# Mutating a minibinder against Mini-ribonuclease 3

The starting design was a 91-residue minibinder that laid its third and fourth helices against a mostly helical face of Mini-ribonuclease 3 from Cyanobacteriota.

Target sequence: MDSQEEEPIDRIDRQDEPPTSDLSWVQACLASTVQLHQKISPSQVQQISPAALAYVGDAIYELYARMFYLLPLQRLETYHRLVVAQVRAETQALHLRSLIPHLREAELEIVRRGRNASTGRPKRLDPEIYQQATSLETLIGYLYLTDIPRLTELLQKLHLEQE

Starting design: SDLAEEIEKAIDNYPNLSPKVKEIFRKELELVRKYVKNNPILQKILLLIILILLISVAQRLSNKEEIEEVAEEEYPIFEKRIKKFKELEEQ

Predicted starting complex, target first:
Amino acid sequence: MDSQEEEPIDRIDRQDEPPTSDLSWVQACLASTVQLHQKISPSQVQQISPAALAYVGDAIYELYARMFYLLPLQRLETYHRLVVAQVRAETQALHLRSLIPHLREAELEIVRRGRNASTGRPKRLDPEIYQQATSLETLIGYLYLTDIPRLTELLQKLHLEQE
Amino acid sequence: SDLAEEIEKAIDNYPNLSPKVKEIFRKELELVRKYVKNNPILQKILLLIILILLISVAQRLSNKEEIEEVAEEEYPIFEKRIKKFKELEEQ
């Protein structure tokens, strides 16, 4: 029987966070992800196919977007819509194009390998958009495994904040 | 205990989740356990995504119908992600 929307209270929130909030647990779990990341040598990464790198990147990009919008707490529908808008292939393709001028030569090579490895037939998705989205994911997966500071720098350029 | 066990406890202990929504989260957890068990890095990332979804659903101001709609929209996306990984491993 819960509140009807109108969360009454005068403690709506203070940052002193009520004990029932699980957000501190989420933050701790995300911090532990860095501790769980195994160090992978450059030669080991070269053995990972671009398609597998894209799979890692898809998961990391979604995790980043979901954490980006996690606070402040918004209604569920708003949160869901914001996240979905960022993880759509069309948005990922736009993000890749905006990053291209900032990429190093080795990163451009990873992008090209991701484009060349993107096979499959999205039934209603423009093939070029799918290839560009997959290339972004390949790059993100590669940098997550090899250079997290660089990954962070590039993700910050994407300007997920929308007014 | 491990992250998957913590997620199971969270699913069981959130009282505002309908049985249908709990089943959806259990199916997502099972997909990760079954099809991603050989890649511990990816497994943990996907488990964190499930946990964040669960926390988002459980903590935000929402009614029962809105929660069910979001969970039903998220499951096919998650399932497709797992199937894509499974196809890659079969090559």

All structures and effects described here were computed, not measured.

Helix 3 supplied a hydrophobic strip, with I45, L48, I49 and I52 covering a patch that included target A59, I60, L63 and M67. In the following loop, binder R60 reached the target backbone. Helix 4 was more polar, pairing E74 with target R66, and R81 with target D58 and E62.

## L51I, E73K and L88V

The modeled complex suggested that L51I, E73K and L88V greatly loosened binding. Binder E73 had hydrogen-bonded to target H80, L88 had rested on target A51 and Y55, and L51 had lacked a steady partner. The mutant could not be placed reliably, so the cause remained unclear.

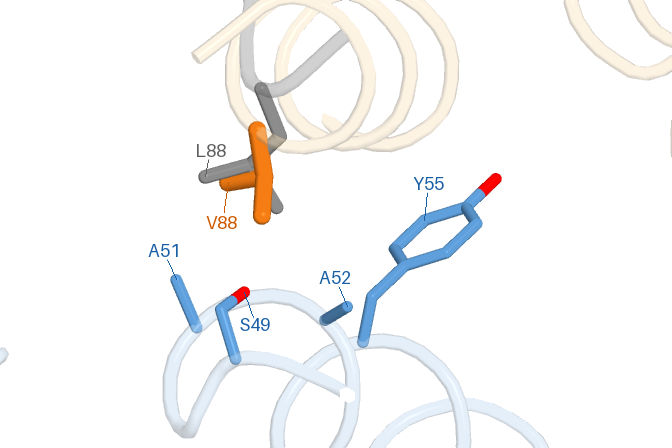
L88V near target A51 and Y55, overlaid on the earlier pose, with the old side chain gray, the new orange and target residues blue. Dashes in these pictures mark polar contacts in a single prediction; some don't hold up in repeat predictions, and the text doesn't count them.

## E66Q, R81Q and F85A

The E66Q, R81Q and F85A mutant looked like a large step backward in prediction. Glutamines could not preserve the salt bridges from binder E66 to target R75 or from R81 to target D58 and E62, and alanine removed a ring from beside target Y55. These losses plausibly mattered, although no dependable pose emerged.

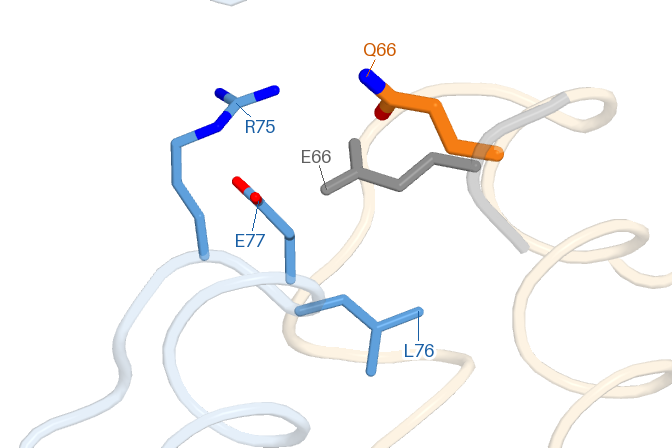
E66Q near target R75 and E77, overlaid on the earlier pose.

## L53Y, R60M and V70I

With L53Y, R60M and V70I, the predicted complex strengthened greatly. Binder R60 had hydrogen-bonded to the backbone of target L70 and Q74; methionine instead nestled among target L70, L73, Q74, L76 and Y79. Binder L61 gained a backbone hydrogen bond to target Q74, I70 retained valine's partners, and Y53 only grazed target R66.

Methionine probably suited this leucine-rich patch because it could fill space without burying a charge, though its contribution was not isolated. This became the working design.

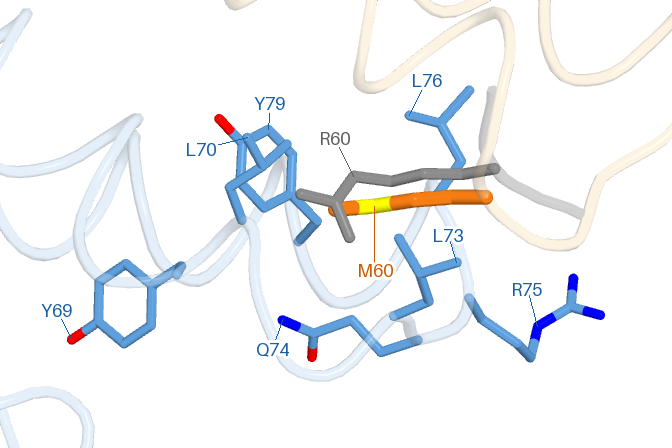
R60M among target L70, L73, Q74, L76 and Y79.

## L42I and I77R

Modeling suggested that adding L42I and I77R tightened binding. Binder I42 kept leucine's contact with target Y55 and added target V56. Position 77, previously without a steady partner, formed a salt bridge to target E62, despite lying near the positive target R66. Broader packing, charge pairing or both could explain the gain. Both mutations joined the working design.

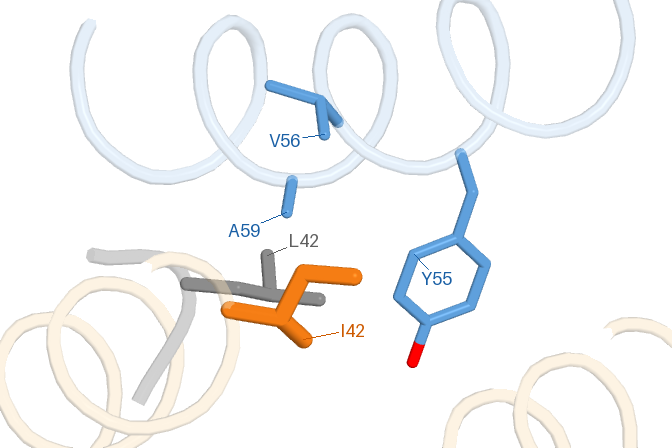
L42I beside target Y55, V56 and A59.

## I67L and I70M

The I67L and I70M mutant looked like a predicted setback. Position 67 still only brushed target L76, while M70 added target E77 to its contacts. However, binder L61 lost its backbone bond to target Q74, so the changes may have disturbed the nearby loop. Neither was kept.

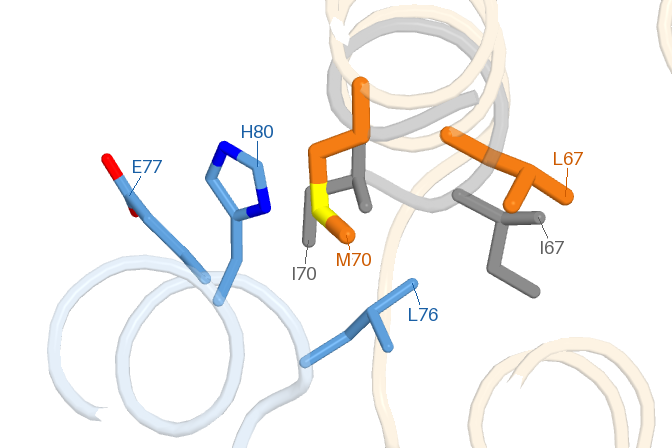
I70M and I67L near target L76, E77 and H80.

## E74S and L88Y

Owing to E74S and L88Y, the modeled complex weakened. Serine, apparently too short, lost glutamate's salt bridge to target R66 and hydrogen bond to target H80. Binder Y88 gained a hydrogen bond to the backbone of target A51 but left target A52. The working design stood.

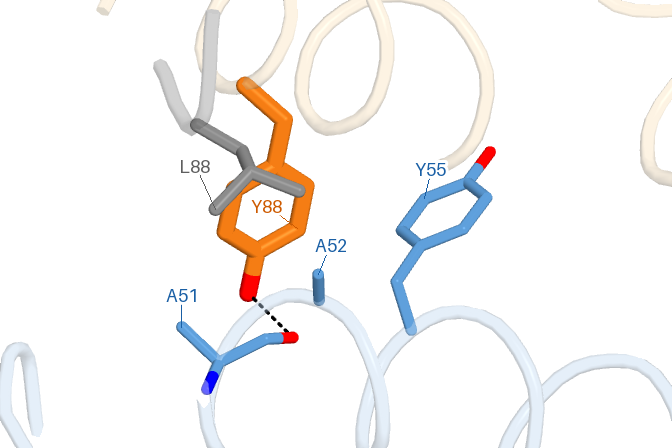
L88Y beside target A51, A52 and Y55.

## V57I, R81Y and F85L

The model indicated that V57I, R81Y and F85L loosened binding. Binder I57 and L85 retained their predecessors' partners. Y81 hydrogen-bonded to target E62 but gave up arginine's salt bridges. Binder K84 now paired with target D58, though this acidic patch probably still favored a positive charge at position 81. The mutations were dropped.

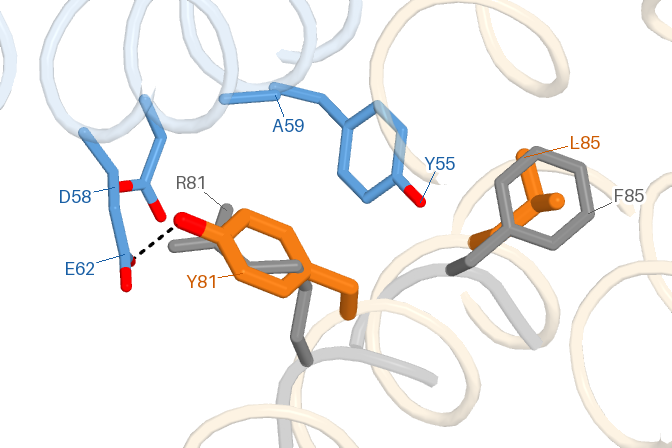
R81Y and F85L near target Y55, D58 and E62.

## I45M, R77K and F85I

In prediction, the I45M, R77K and F85I mutant looked like a step backward. Binder M45 traded target Y144 for T33, and I85 scarcely reached target Y55. K77 lost the salt bridge to target E62, suggesting that preserving a charge need not preserve its pairing. None was retained.

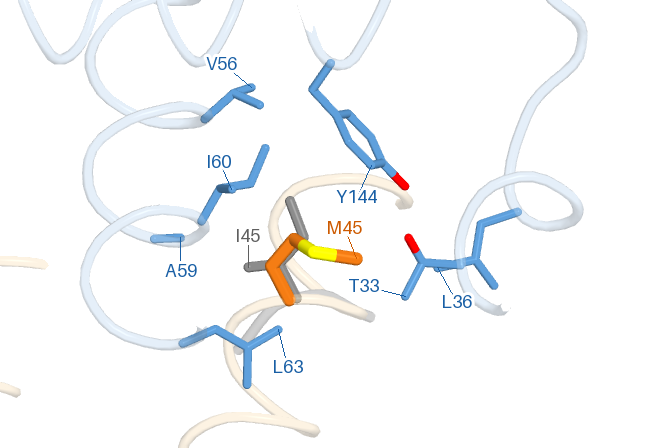
I45M among target T33, A59, I60 and Y144.

## L51W and S56M

With L51W and S56M, the computed complex weakened sharply. Position 51 still had no steady partner. Binder M56 kept target Y79 and reached target L70, while M60 lost that leucine and L61 lost its bond to target Q74. The methionines may have competed for space, or tryptophan may have strained the binder itself. Both mutations were discarded.

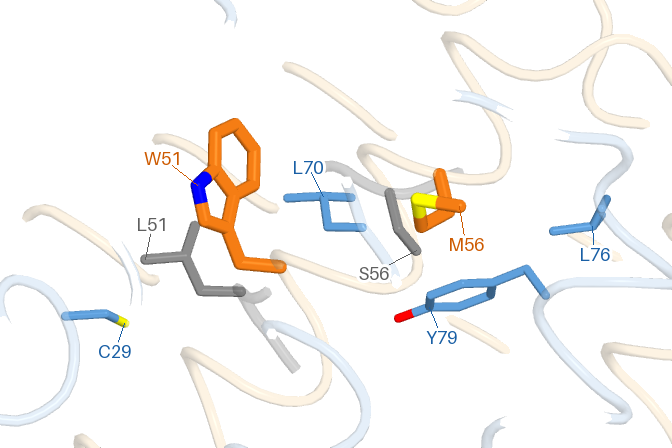
S56M and L51W with target C29, L70, L76 and Y79.

## Q59L and R81Y

The modeled complex suggested that Q59L and R81Y loosened binding considerably. Position 59 stayed against target L73. Tyrosine again replaced arginine's salt bridges with a hydrogen bond to target E62, and this time also lost contact with target Y55. A neutral ring seemed a poor match for these acids, and the working design was unchanged.

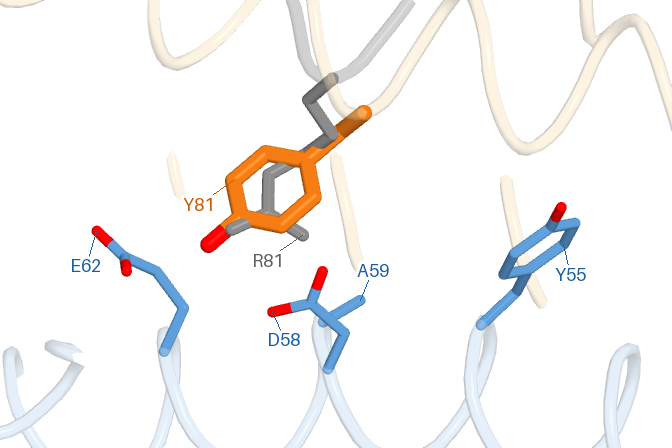
R81Y near target Y55, D58 and E62.

## L48H, K84L and Q91Y

The L48H, K84L and Q91Y mutant looked like a major predicted setback. Binder H48 kept target L63 and added target C29 and T33, L84 largely withdrew from target Y55, and position 91 remained unengaged. Burying polar histidine in the hydrophobic strip may have cost more than its contacts returned. Nothing carried forward.

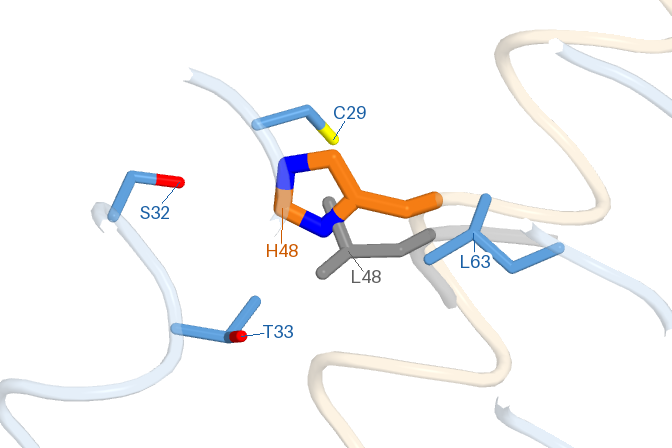
L48H among target C29, T33 and L63.

## L51A, V57L and R77A

Owing to L51A, V57L and R77A, the predicted complex weakened greatly. Binder A77 lost the salt bridge to target E62, position 57 switched from target L76 to L70, and position 51 stayed unengaged. The pose shifted, pulling binder I45 off target A59 and I60. Losing the charge pair may have let the binder slide. This design was set aside.

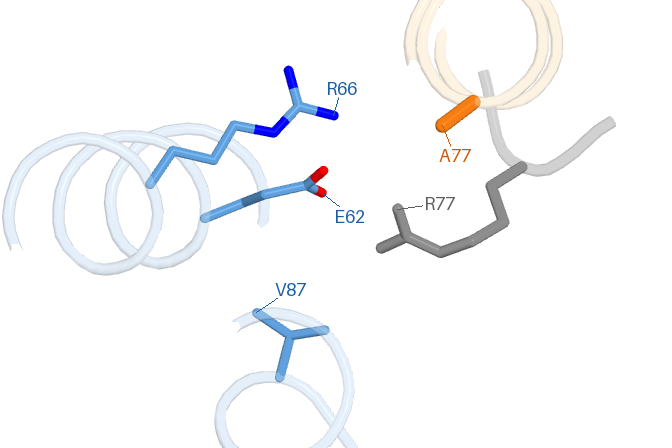
R77A near target E62, R66 and V87.

## I55T, M60E and R81S

Modeling suggested that I55T, M60E and R81S loosened binding severely. Binder E60 hydrogen-bonded to the backbone of target L76 but abandoned most of methionine's packing, and L61 lost its backbone bonds. S81 bonded to target Y55 without reaching the acids; position 55 had no steady contact before or after. Both the loop and helix 4 appeared to suffer, and the working design remained.

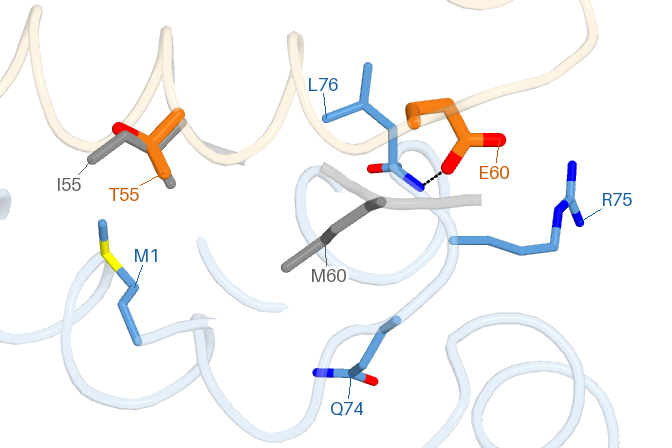
M60E and I55T with target Q74, R75 and L76, the old binder overlaid on the new pose.

## M60F, E66N and E87W

The M60F, E66N and E87W mutant looked like a step backward in the model. Binder F60 lost target L76 and Y79, perhaps because a rigid ring followed the surface less closely than flexible methionine. N66 gave up the salt bridge to target R75, and previously unengaged position 87 merely skimmed target T119. These mutations were not kept.

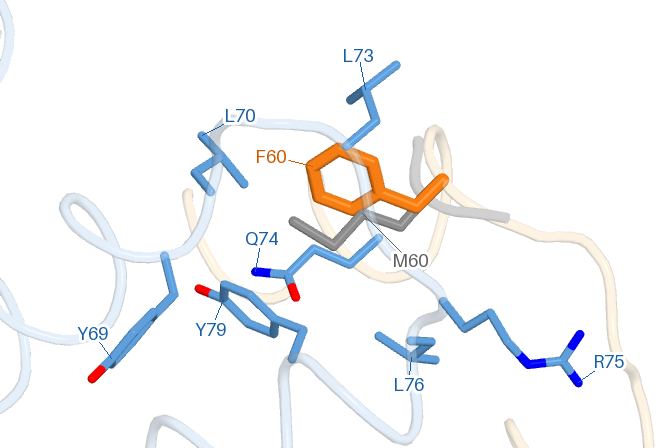
M60F among target L70, L73, Q74, L76 and Y79.

## V57Y, L61Y and I70Y

With V57Y, L61Y and I70Y, predicted binding stayed about as before. The tyrosines preserved their predecessors' contacts, including the loop's backbone bonds, while Y61 added target L73 and Y70 added target E77. Helix 3 gained some contacts and lost others. Large rings thus seemed tolerated together here, but the working design was retained.

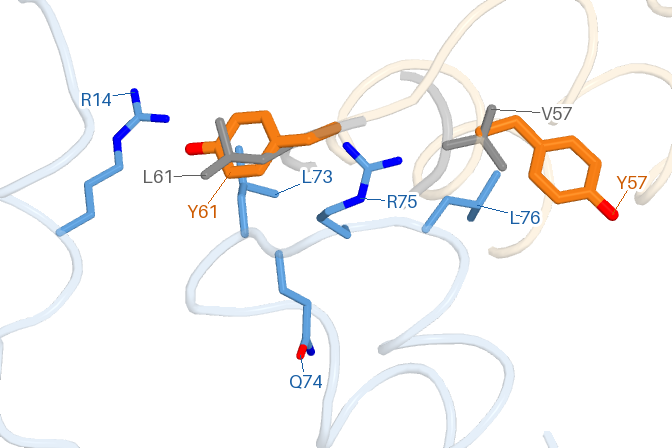
L61Y and V57Y near target L73, Q74, R75 and L76.

## L46F, L48I and E74Q

The model indicated that L46F, L48I and E74Q greatly loosened binding. Binder F46 met target Y55 and A59 more fully, while R81 lost its packing there, possibly through crowding. I48 left target L63 for C29 and T33. Q74 replaced the salt bridge to target R66 with a hydrogen bond and lost target H80. All were dropped.

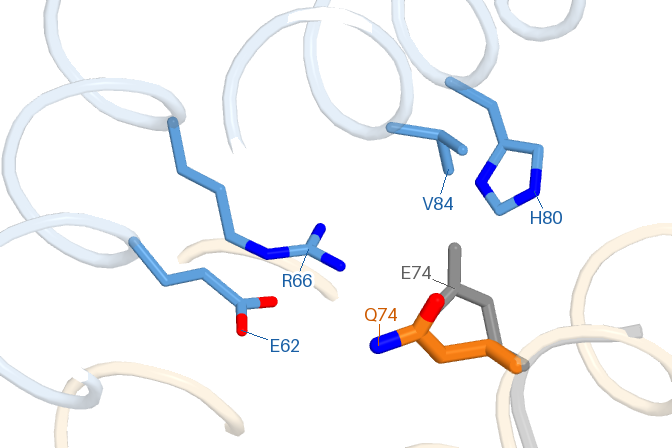
E74Q near target E62, R66 and H80.

## What this target wants from a binder

The best design carried L42I, L53Y, R60M, V70I and I77R. It had a confidently modeled interface and was predicted to bind far better than the start.

Final design: SDLAEEIEKAIDNYPNLSPKVKEIFRKELELVRKYVKNNPIIQKILLLIILIYLISVAQMLSNKEEIEEIAEEEYPRFEKRIKKFKELEEQ

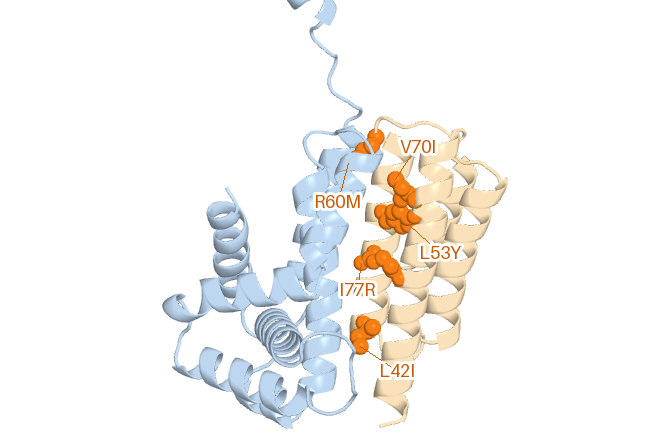
The final complex, with the target pale blue, the binder pale orange and mutated side chains as orange spheres.

Because mutations came in groups, individual preferences remained inferences. On helix 3, the predictions favored aliphatic side chains at binder positions 42, 45, 48, 49 and 52. In the loop, they favored flexible, nonpolar M60, with the backbone of position 61 bonded to target Q74 and L76.

On helix 4, they favored complementary charges: E66 facing target R75, E74 facing target R66 and H80, R77 facing target E62, and R81 facing target D58 and E62. Binder F85 and L88 completed the interface against target Y55.

The predictions disfavored designs that neutralized those charges, put polar residues at binder positions 48 or 60, or added bulk at 46 or 56. Every design replacing binder L51 also fared badly, for reasons that position's contacts did not explain. New contacts were no guarantee of better predicted binding, especially when established ones were lost.